The target is protein-L-isoaspartate O-methyltransferase from Brucella anthropi.

Target sequence: MRNFEKARVQMVEQLVHRGIHDTRVLEAMGTLAREKFIDEGFIEFAYDDTPLPIKNGQTISQPYMTAFMIASAHLGGGEHVLEIGTGSGYAAAIIAQIAGQIFTVERYSTLAEAAQQRFEDLGCDNIHVRTGDGSNGWPEEAPFDAIIVAAGAPEIPSPLKEQLKPGGRLIIPVGSMAGTQRLLCITRKSTEEFDEEDLGGVMFVPLVGNKAWPDMN

Starting minibinder sequence: MKKAFELNKPLSREKLEKIFIKALESGQFEEFINTIPILNPEDPDELKEEFRKEYKEYKKKKK

In silico complex, binder last:
Amino acid sequence: MRNFEKARVQMVEQLVHRGIHDTRVLEAMGTLAREKFIDEGFIEFAYDDTPLPIKNGQTISQPYMTAFMIASAHLGGGEHVLEIGTGSGYAAAIIAQIAGQIFTVERYSTLAEAAQQRFEDLGCDNIHVRTGDGSNGWPEEAPFDAIIVAAGAPEIPSPLKEQLKPGGRLIIPVGSMAGTQRLLCITRKSTEEFDEEDLGGVMFVPLVGNKAWPDMN
Amino acid sequence: MKKAFELNKPLSREKLEKIFIKALESGQFEEFINTIPILNPEDPDELKEEFRKEYKEYKKKKK
């Protein structure tokens, strides 16, 4: 029998040690039960700083990576947020505790349906899930204050840049499928002006879609 | 020039083996094997071959 509350406190302490200072993110991650997003067979690793397998060749990201990407979006509360790659739903649930609304797109219906059930079980009413091609964003709900992409693309999908509000941030891994990827923060300065910052090396599952990697399977 | 995997490090072989054992015990080998490129991107094809061989041996013993 595991004491998840103690492990969750220790996870948050390690996030602080590694330089995560965003108090909204730290509070959300200290409150949300990460173990509810982990497959039963891997539950003992729920609070280790490691990615873990989920269905369809996907992963739940390590806690540090989740915290870092959300913190990089600089959410202040009440935002209109898009996530590409719902996965287990963990990151969306964290964002939902901070933002006003979160819209999340998942390529695999099995993952999307499981995440939707978890959001309902948690009583989250500000998370909207769509099964579909995330490389196209969610134009019906655009523009967004922030867009967070939990999958690596060969280049920045133009729809995601176009769906940012002025001042909005896109957090996205970019690079080859077989090599290392760079985590980028794209800030929209004006209608046609974007700044780009390289946040460091990462490795995420490939983003498959019309504006990203072709479906090779 | 920035280092590969600065933000998320490849899992050690020891950690991978622990996760593999749990995947065997829970019937989730295919979930595990398909995630190897993310869990340790340095030698994913070699690691996949090794774990597939171990999985075949596990299945034989389970008979």

All structures and outcomes here come from computation, and none was measured experimentally.

In the first trial, what L7W+N8M does to predicted binding, relative to the starting design, is reduce it. The binder's L7 reaches from a loop in among target Y64, M65, F68, L183, G200 and V202, while its backbone hydrogen-bonds to that of target G201. W7 finds no lasting contact. Next door, N8 touches target V202 and hydrogen-bonds to the backbone of M203, and M8 exchanges this for a contact with target Q62. Tryptophan may be too large and methionine lacks the amide, but either could be responsible. The starting design remains the current lead.

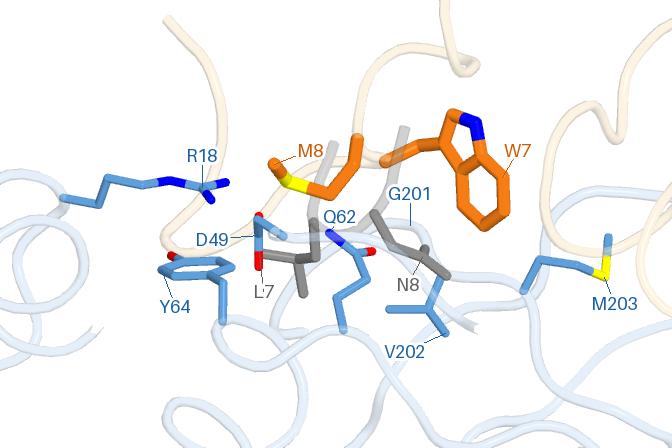
The binder's L7W+N8M is shown with target Q62, Y64, G201, V202 and M203, with old side chains gray, new ones orange and target residues blue. Dashes in these pictures mark polar contacts in a single prediction; some don't hold up in repeat predictions, and the text doesn't count them.

The second trial is A23V+P41T, and predicted binding suffers badly. A23, on the binder's first helix, lies against target F42, and P41, in a binder loop, rests on target M203. The variant cannot be placed reliably on the target, so there are no new contacts to inspect. A branched valine might crowd the aromatic ring, or losing proline might loosen the loop.

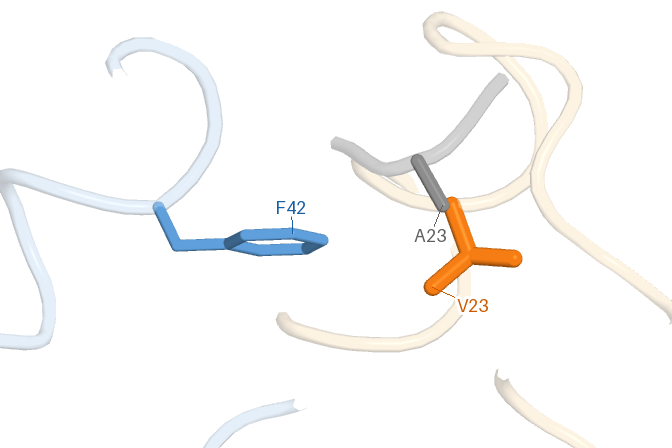
The binder's A23V substitution is shown with target F42.

The L7W+Q28F variant is predicted to engage the target less strongly than the current lead does. This time W7 touches target G201, V202 and M203, but it loses leucine's backbone hydrogen bond and its contacts with target Y64, M65 and F68, which the binder's F5 takes over. On the second helix, F28 gives up glutamine's hydrogen bond to target D39 and lies against D39, F42, P53 and K55. The binder shifts, and its N8 no longer bonds to target M203. Both variants carrying W7 vacate the leucine's hydrophobic site, which suggests a poor fit, though neither tests it alone.

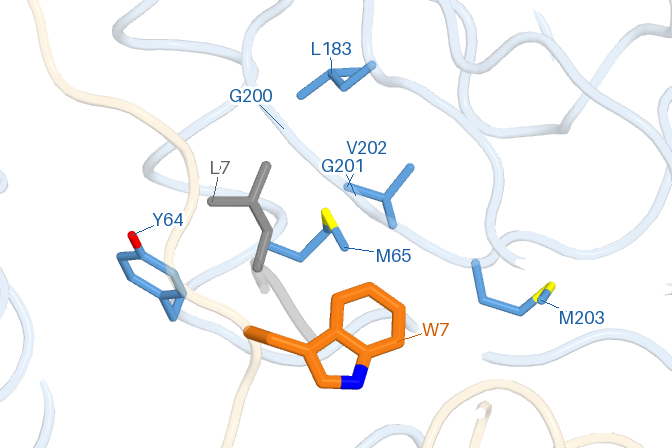
The binder's L7W substitution is shown with target Y64, M65, L183 and G200 through M203.

If F5M+K22Y is introduced into the binder, binding is expected to weaken. The loop residue F5 sits against target T180 and M203, whereas M5 only grazes target L199 and G201. On the first helix, Y22 keeps lysine's contacts with target E44 and F45, but the salt bridge to E44 becomes a hydrogen bond. The cost could lie in the lost aromatic packing at position 5, in the bulky neutral ring at 22, or in both.

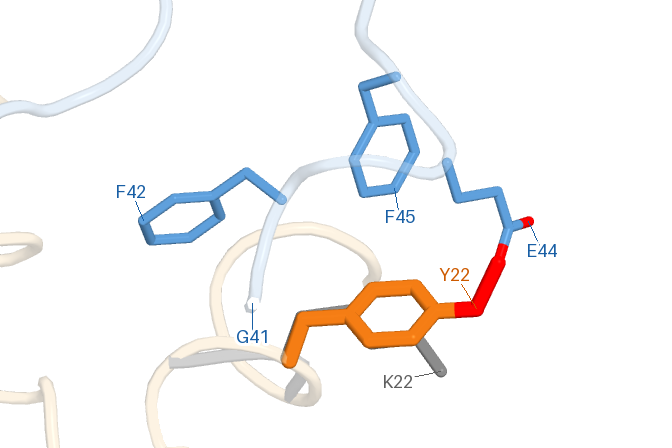
The binder's K22Y substitution is shown with target G41, F42, E44 and F45.

According to the prediction, T35A makes the binder better at holding the target. T35, on the second helix, touches target P53, G57 and T59, and alanine retains only P53, so the contacts alone do not explain the gain. Alanine generally suits a helix better than threonine does, and it may let this one settle without partly burying a hydroxyl group. T35A is carried forward in the current lead.

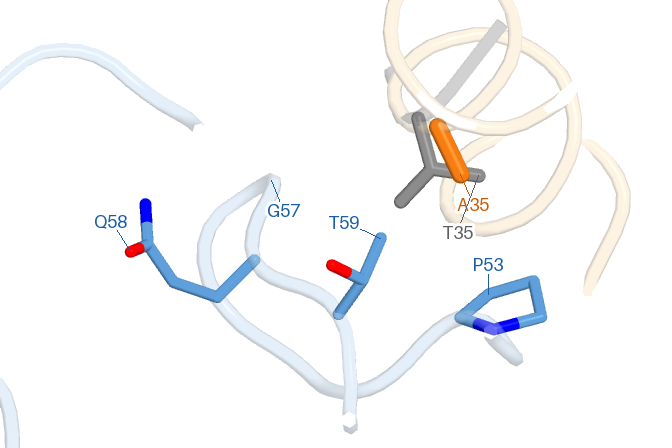
The binder's T35A substitution is shown with target P53, G57, Q58 and T59.

With L39H, predicted binding worsens. L39, on the binder's second helix, leans on target P51. Histidine keeps that contact, reaches target P53 and adds a hydrogen bond to the backbone of P51. A plausible reading is that these proline rings prefer a nonpolar neighbour, and that the new bond does not repay the cost of stripping water from the imidazole. The current lead keeps its leucine.

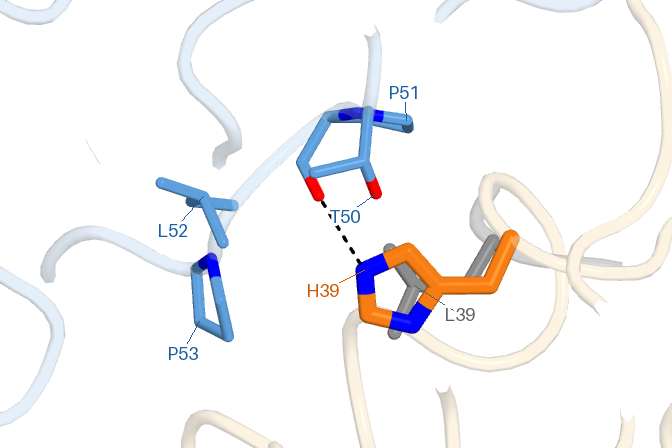
The binder's L39H substitution is shown with target T50, P51, L52 and P53.

What P41I does to computed binding, relative to the current lead, is reduce it. Isoleucine touches target M203 just as the binder's proline does, so the contacts offer no explanation. Because the replacement is still hydrophobic, the likelier loss is proline's restraint on the loop backbone. That would also fit the earlier variant containing P41T.

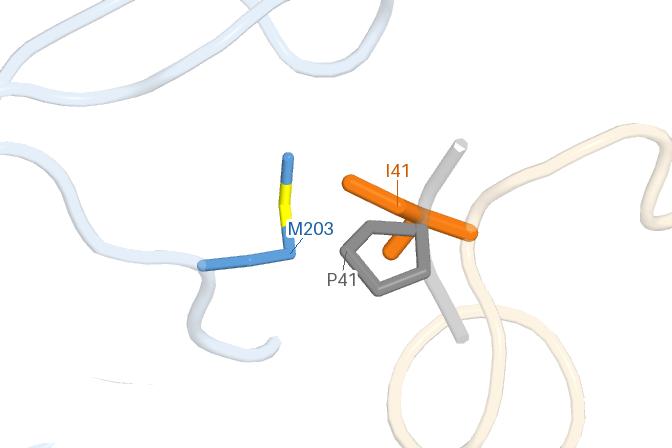
The binder's P41I substitution is shown with target M203.

In the trial of I19N+P41E, predicted binding suffers severely. In the current lead, I19 on the first helix lies against target F42 and F45, and the binder's P41 against target M203. With both replaced, no trustworthy arrangement of the complex emerges. Each substitution puts a polar or charged group where a nonpolar one meets a hydrophobic surface, which probably explains the result, although their shares cannot be separated.

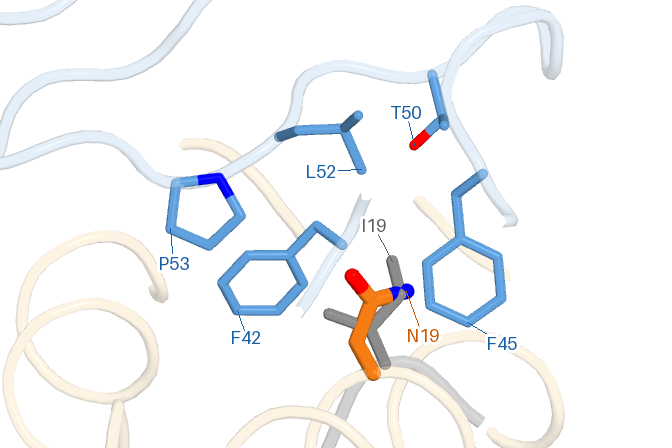
The binder's I19N substitution is shown with target F42, F45, T50, L52 and P53.

The N8Q+K9P variant is modelled as engaging the target more strongly than the current lead does. Q8 does what N8 does in the current lead, touching target M65 and V202 and hydrogen-bonding to the backbone of M203. The binder's K9 only brushes target Q62, and P9 has no persistent partner. With the contacts so little changed, the cause is uncertain: proline may stiffen the loop, or the longer amide may reach its partner more comfortably. Both substitutions join T35A in the current lead.

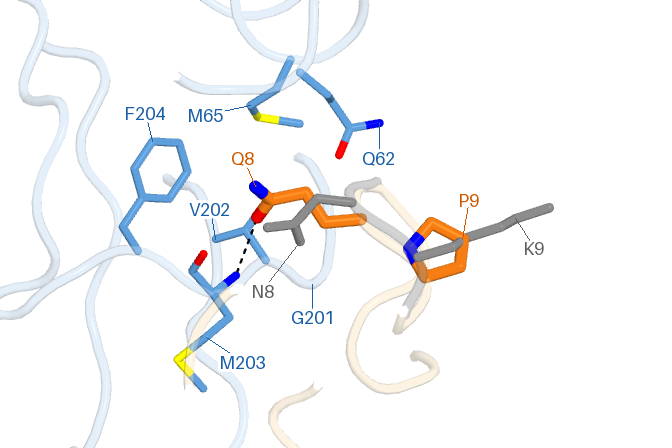
The binder's N8Q+K9P is shown with target Q62, M65 and G201 through F204.

If E6L+S26G is introduced, binding is expected to weaken sharply. The binder's E6 forms a salt bridge with target R182, touches G200 and hydrogen-bonds to the backbone of G201. L6 merely touches target T180 and G201. The surrounding loop changes partners: A4 and F5 leave target T180, F5 also leaves M203, and the backbones of F5 and L7 gain hydrogen bonds to target G201 and R18, respectively. On the first helix, G26 loses serine's faint contact with target G41. The glutamate probably holds the loop in register along the target strand, though glycine could also destabilize the helix.

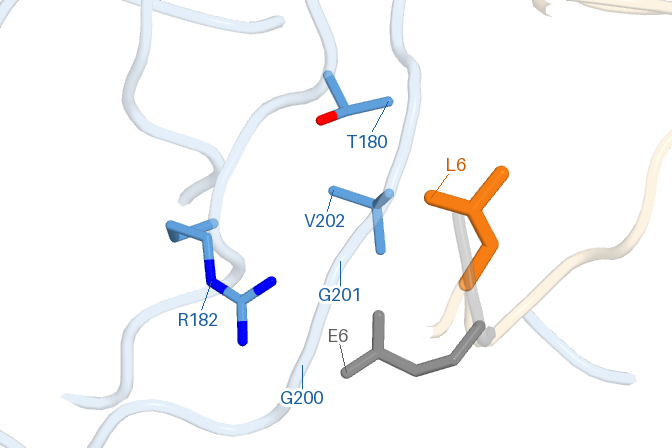
The binder's E6L substitution is shown with target T180, R182, G200, G201 and V202.

According to the prediction, K2R+K22A gives the binder a better hold on the target. The binder's K2 makes a salt bridge with target D198 but also sits against the like-charged R182, while R2 makes no lasting contact. A22 gives up the salt bridge to target E44, keeps F45 and gains F42. Elsewhere, the binder's L7 gains target L183 and its I19 gains target L52, while its F5 leaves target T180. Relief of charge repulsion, a closer fit of the first helix, or both may outweigh the lost salt bridges. The pair is carried into the current lead.

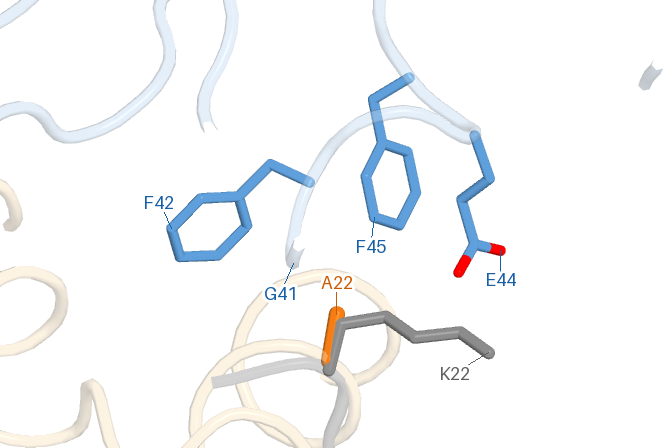
The binder's K22A substitution is shown with target G41, F42, E44 and F45.

With I38V+E49K, predicted binding holds about level. I38, on the binder's second helix, contacts target P51, T59, M203, F204 and V205, and the shorter valine loses only M203. Position 49, on the third helix, has no regular contact with the target as either residue, and the binder's F5 regains target T180. The site seems to tolerate a slightly smaller branched side chain, but with no clear gain the current lead is unchanged.

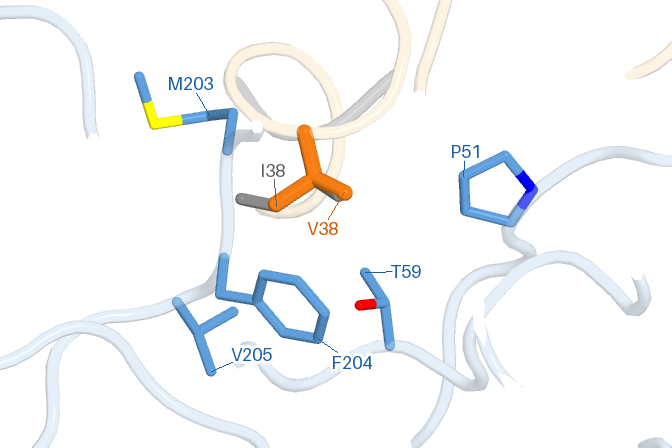
The binder's I38V substitution is shown with target P51, T59, M203, F204 and V205.

What A23E does to predicted binding is reduce it greatly. Glutamate still touches target F42, but the binder's E31 loses its salt bridge to target K55 and its Q8 loses contact with target V202. A larger, charged side chain against the phenyl ring probably disturbs how the binder sits, with effects reaching beyond the substitution. Together with the variant containing A23V, this suggests there is little room for more than a methyl group.

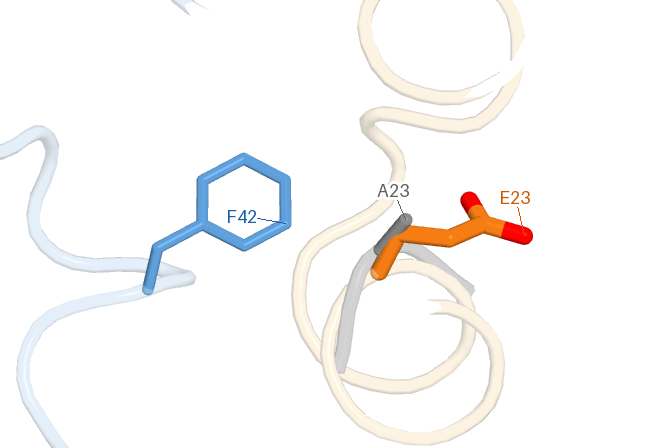
The binder's A23E substitution is shown with target F42.

As for A22V+E31L, computed binding suffers. V22 touches target F42 and F45, as alanine does. On the second helix, L31 stays against target K55 and adds F42, but cannot form glutamate's salt bridge. The binder also loses the contacts of I19 with target L52 and of N34 with target G57, along with the backbone pairing of E6 with target G201. Valine may push the first helix outward, or the missing charge pair may loosen the second.

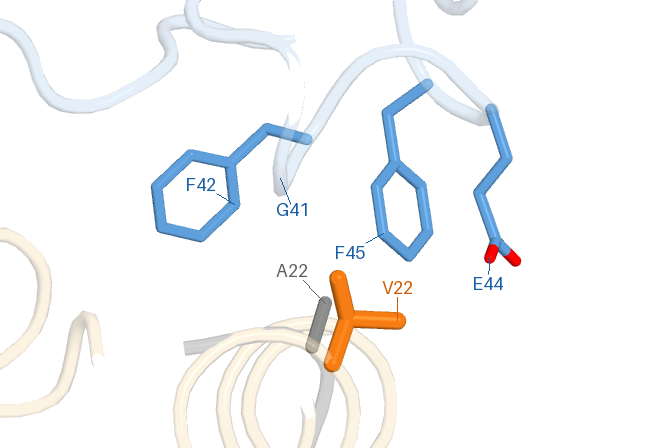
The binder's A22V substitution is shown with target G41, F42, E44 and F45.

The L7P variant is predicted to engage the target less strongly than the current lead does. Leucine's contacts with target M65, F68, L183, G200 and V202 disappear, as does its backbone hydrogen bond to G201, and proline only skims target R18. The binder's K3 and E6 both let go of target R182, its F5 moves from target M203 to Y64, and its R2 finds target E197 and L199. Proline has no backbone NH and little reach, so it probably can neither pair with the strand nor fill the hydrophobic site. L7 stays.

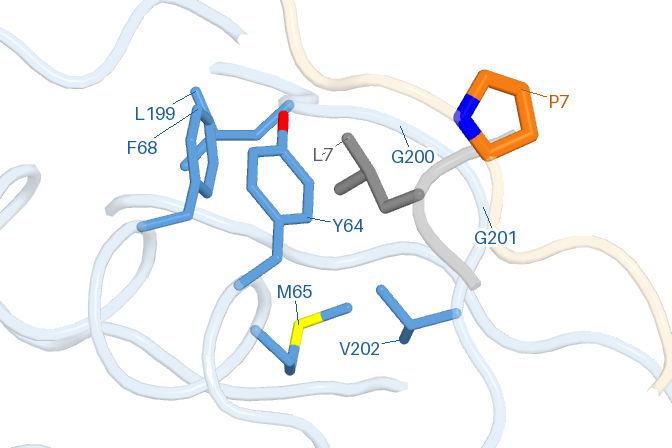
The binder's L7P substitution is shown with target Y64, M65, F68 and L199 through V202.

The best design overall carries K2R+N8Q+K9P+K22A+T35A. It is predicted to bind far better than the starting design, and its interface is modelled with confidence.

Final sequence: MRKAFELQPPLSREKLEKIFIAALESGQFEEFINAIPILNPEDPDELKEEFRKEYKEYKKKKK

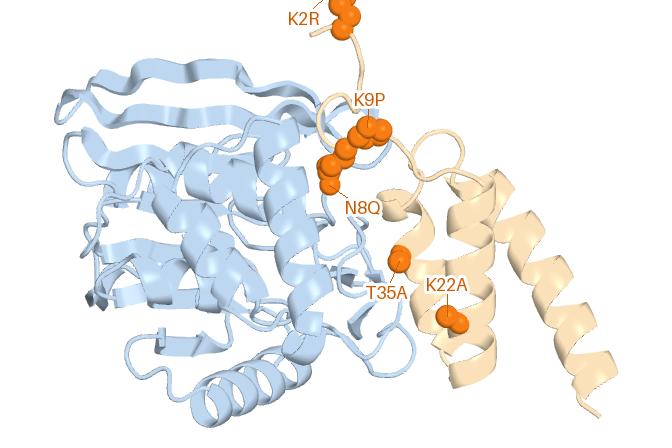
The whole final complex is shown with the target pale blue, the binder pale orange and the side chains that differ from the start as orange spheres.

Against this target, the predictions favor a binder loop that runs along target G200 to M203 and hydrogen-bonds to its backbone. That loop does best with phenylalanine at 5, glutamate at 6 facing target R182, leucine at 7 in the hydrophobic site around target M65, F68 and L183, and an amide at 8, preferably glutamine followed by proline. On the first helix, they favor a hydrophobic I19 and small alanines at 22 and 23 against the aromatic patch of target F42 and F45. On the second, they favor Q28 and E31 as polar partners for target D39 and K55, alanine at 35 against target P53, isoleucine or valine at 38, and leucine at 39 against target P51, followed by a loop proline at 41 on target M203.

The preferences at binder positions 7, 23, 35, 39 and 41 rest on single substitutions, while the others are inferred from pairs. The predictions disfavor proline and probably tryptophan at 7, bulk or charge at 23, polar groups at 19 or 39, replacement of P41, and possibly a positive charge beside target R182. Overall, they favor a snug nonpolar fit and an intact pairing between loop and strand over simply adding contacts.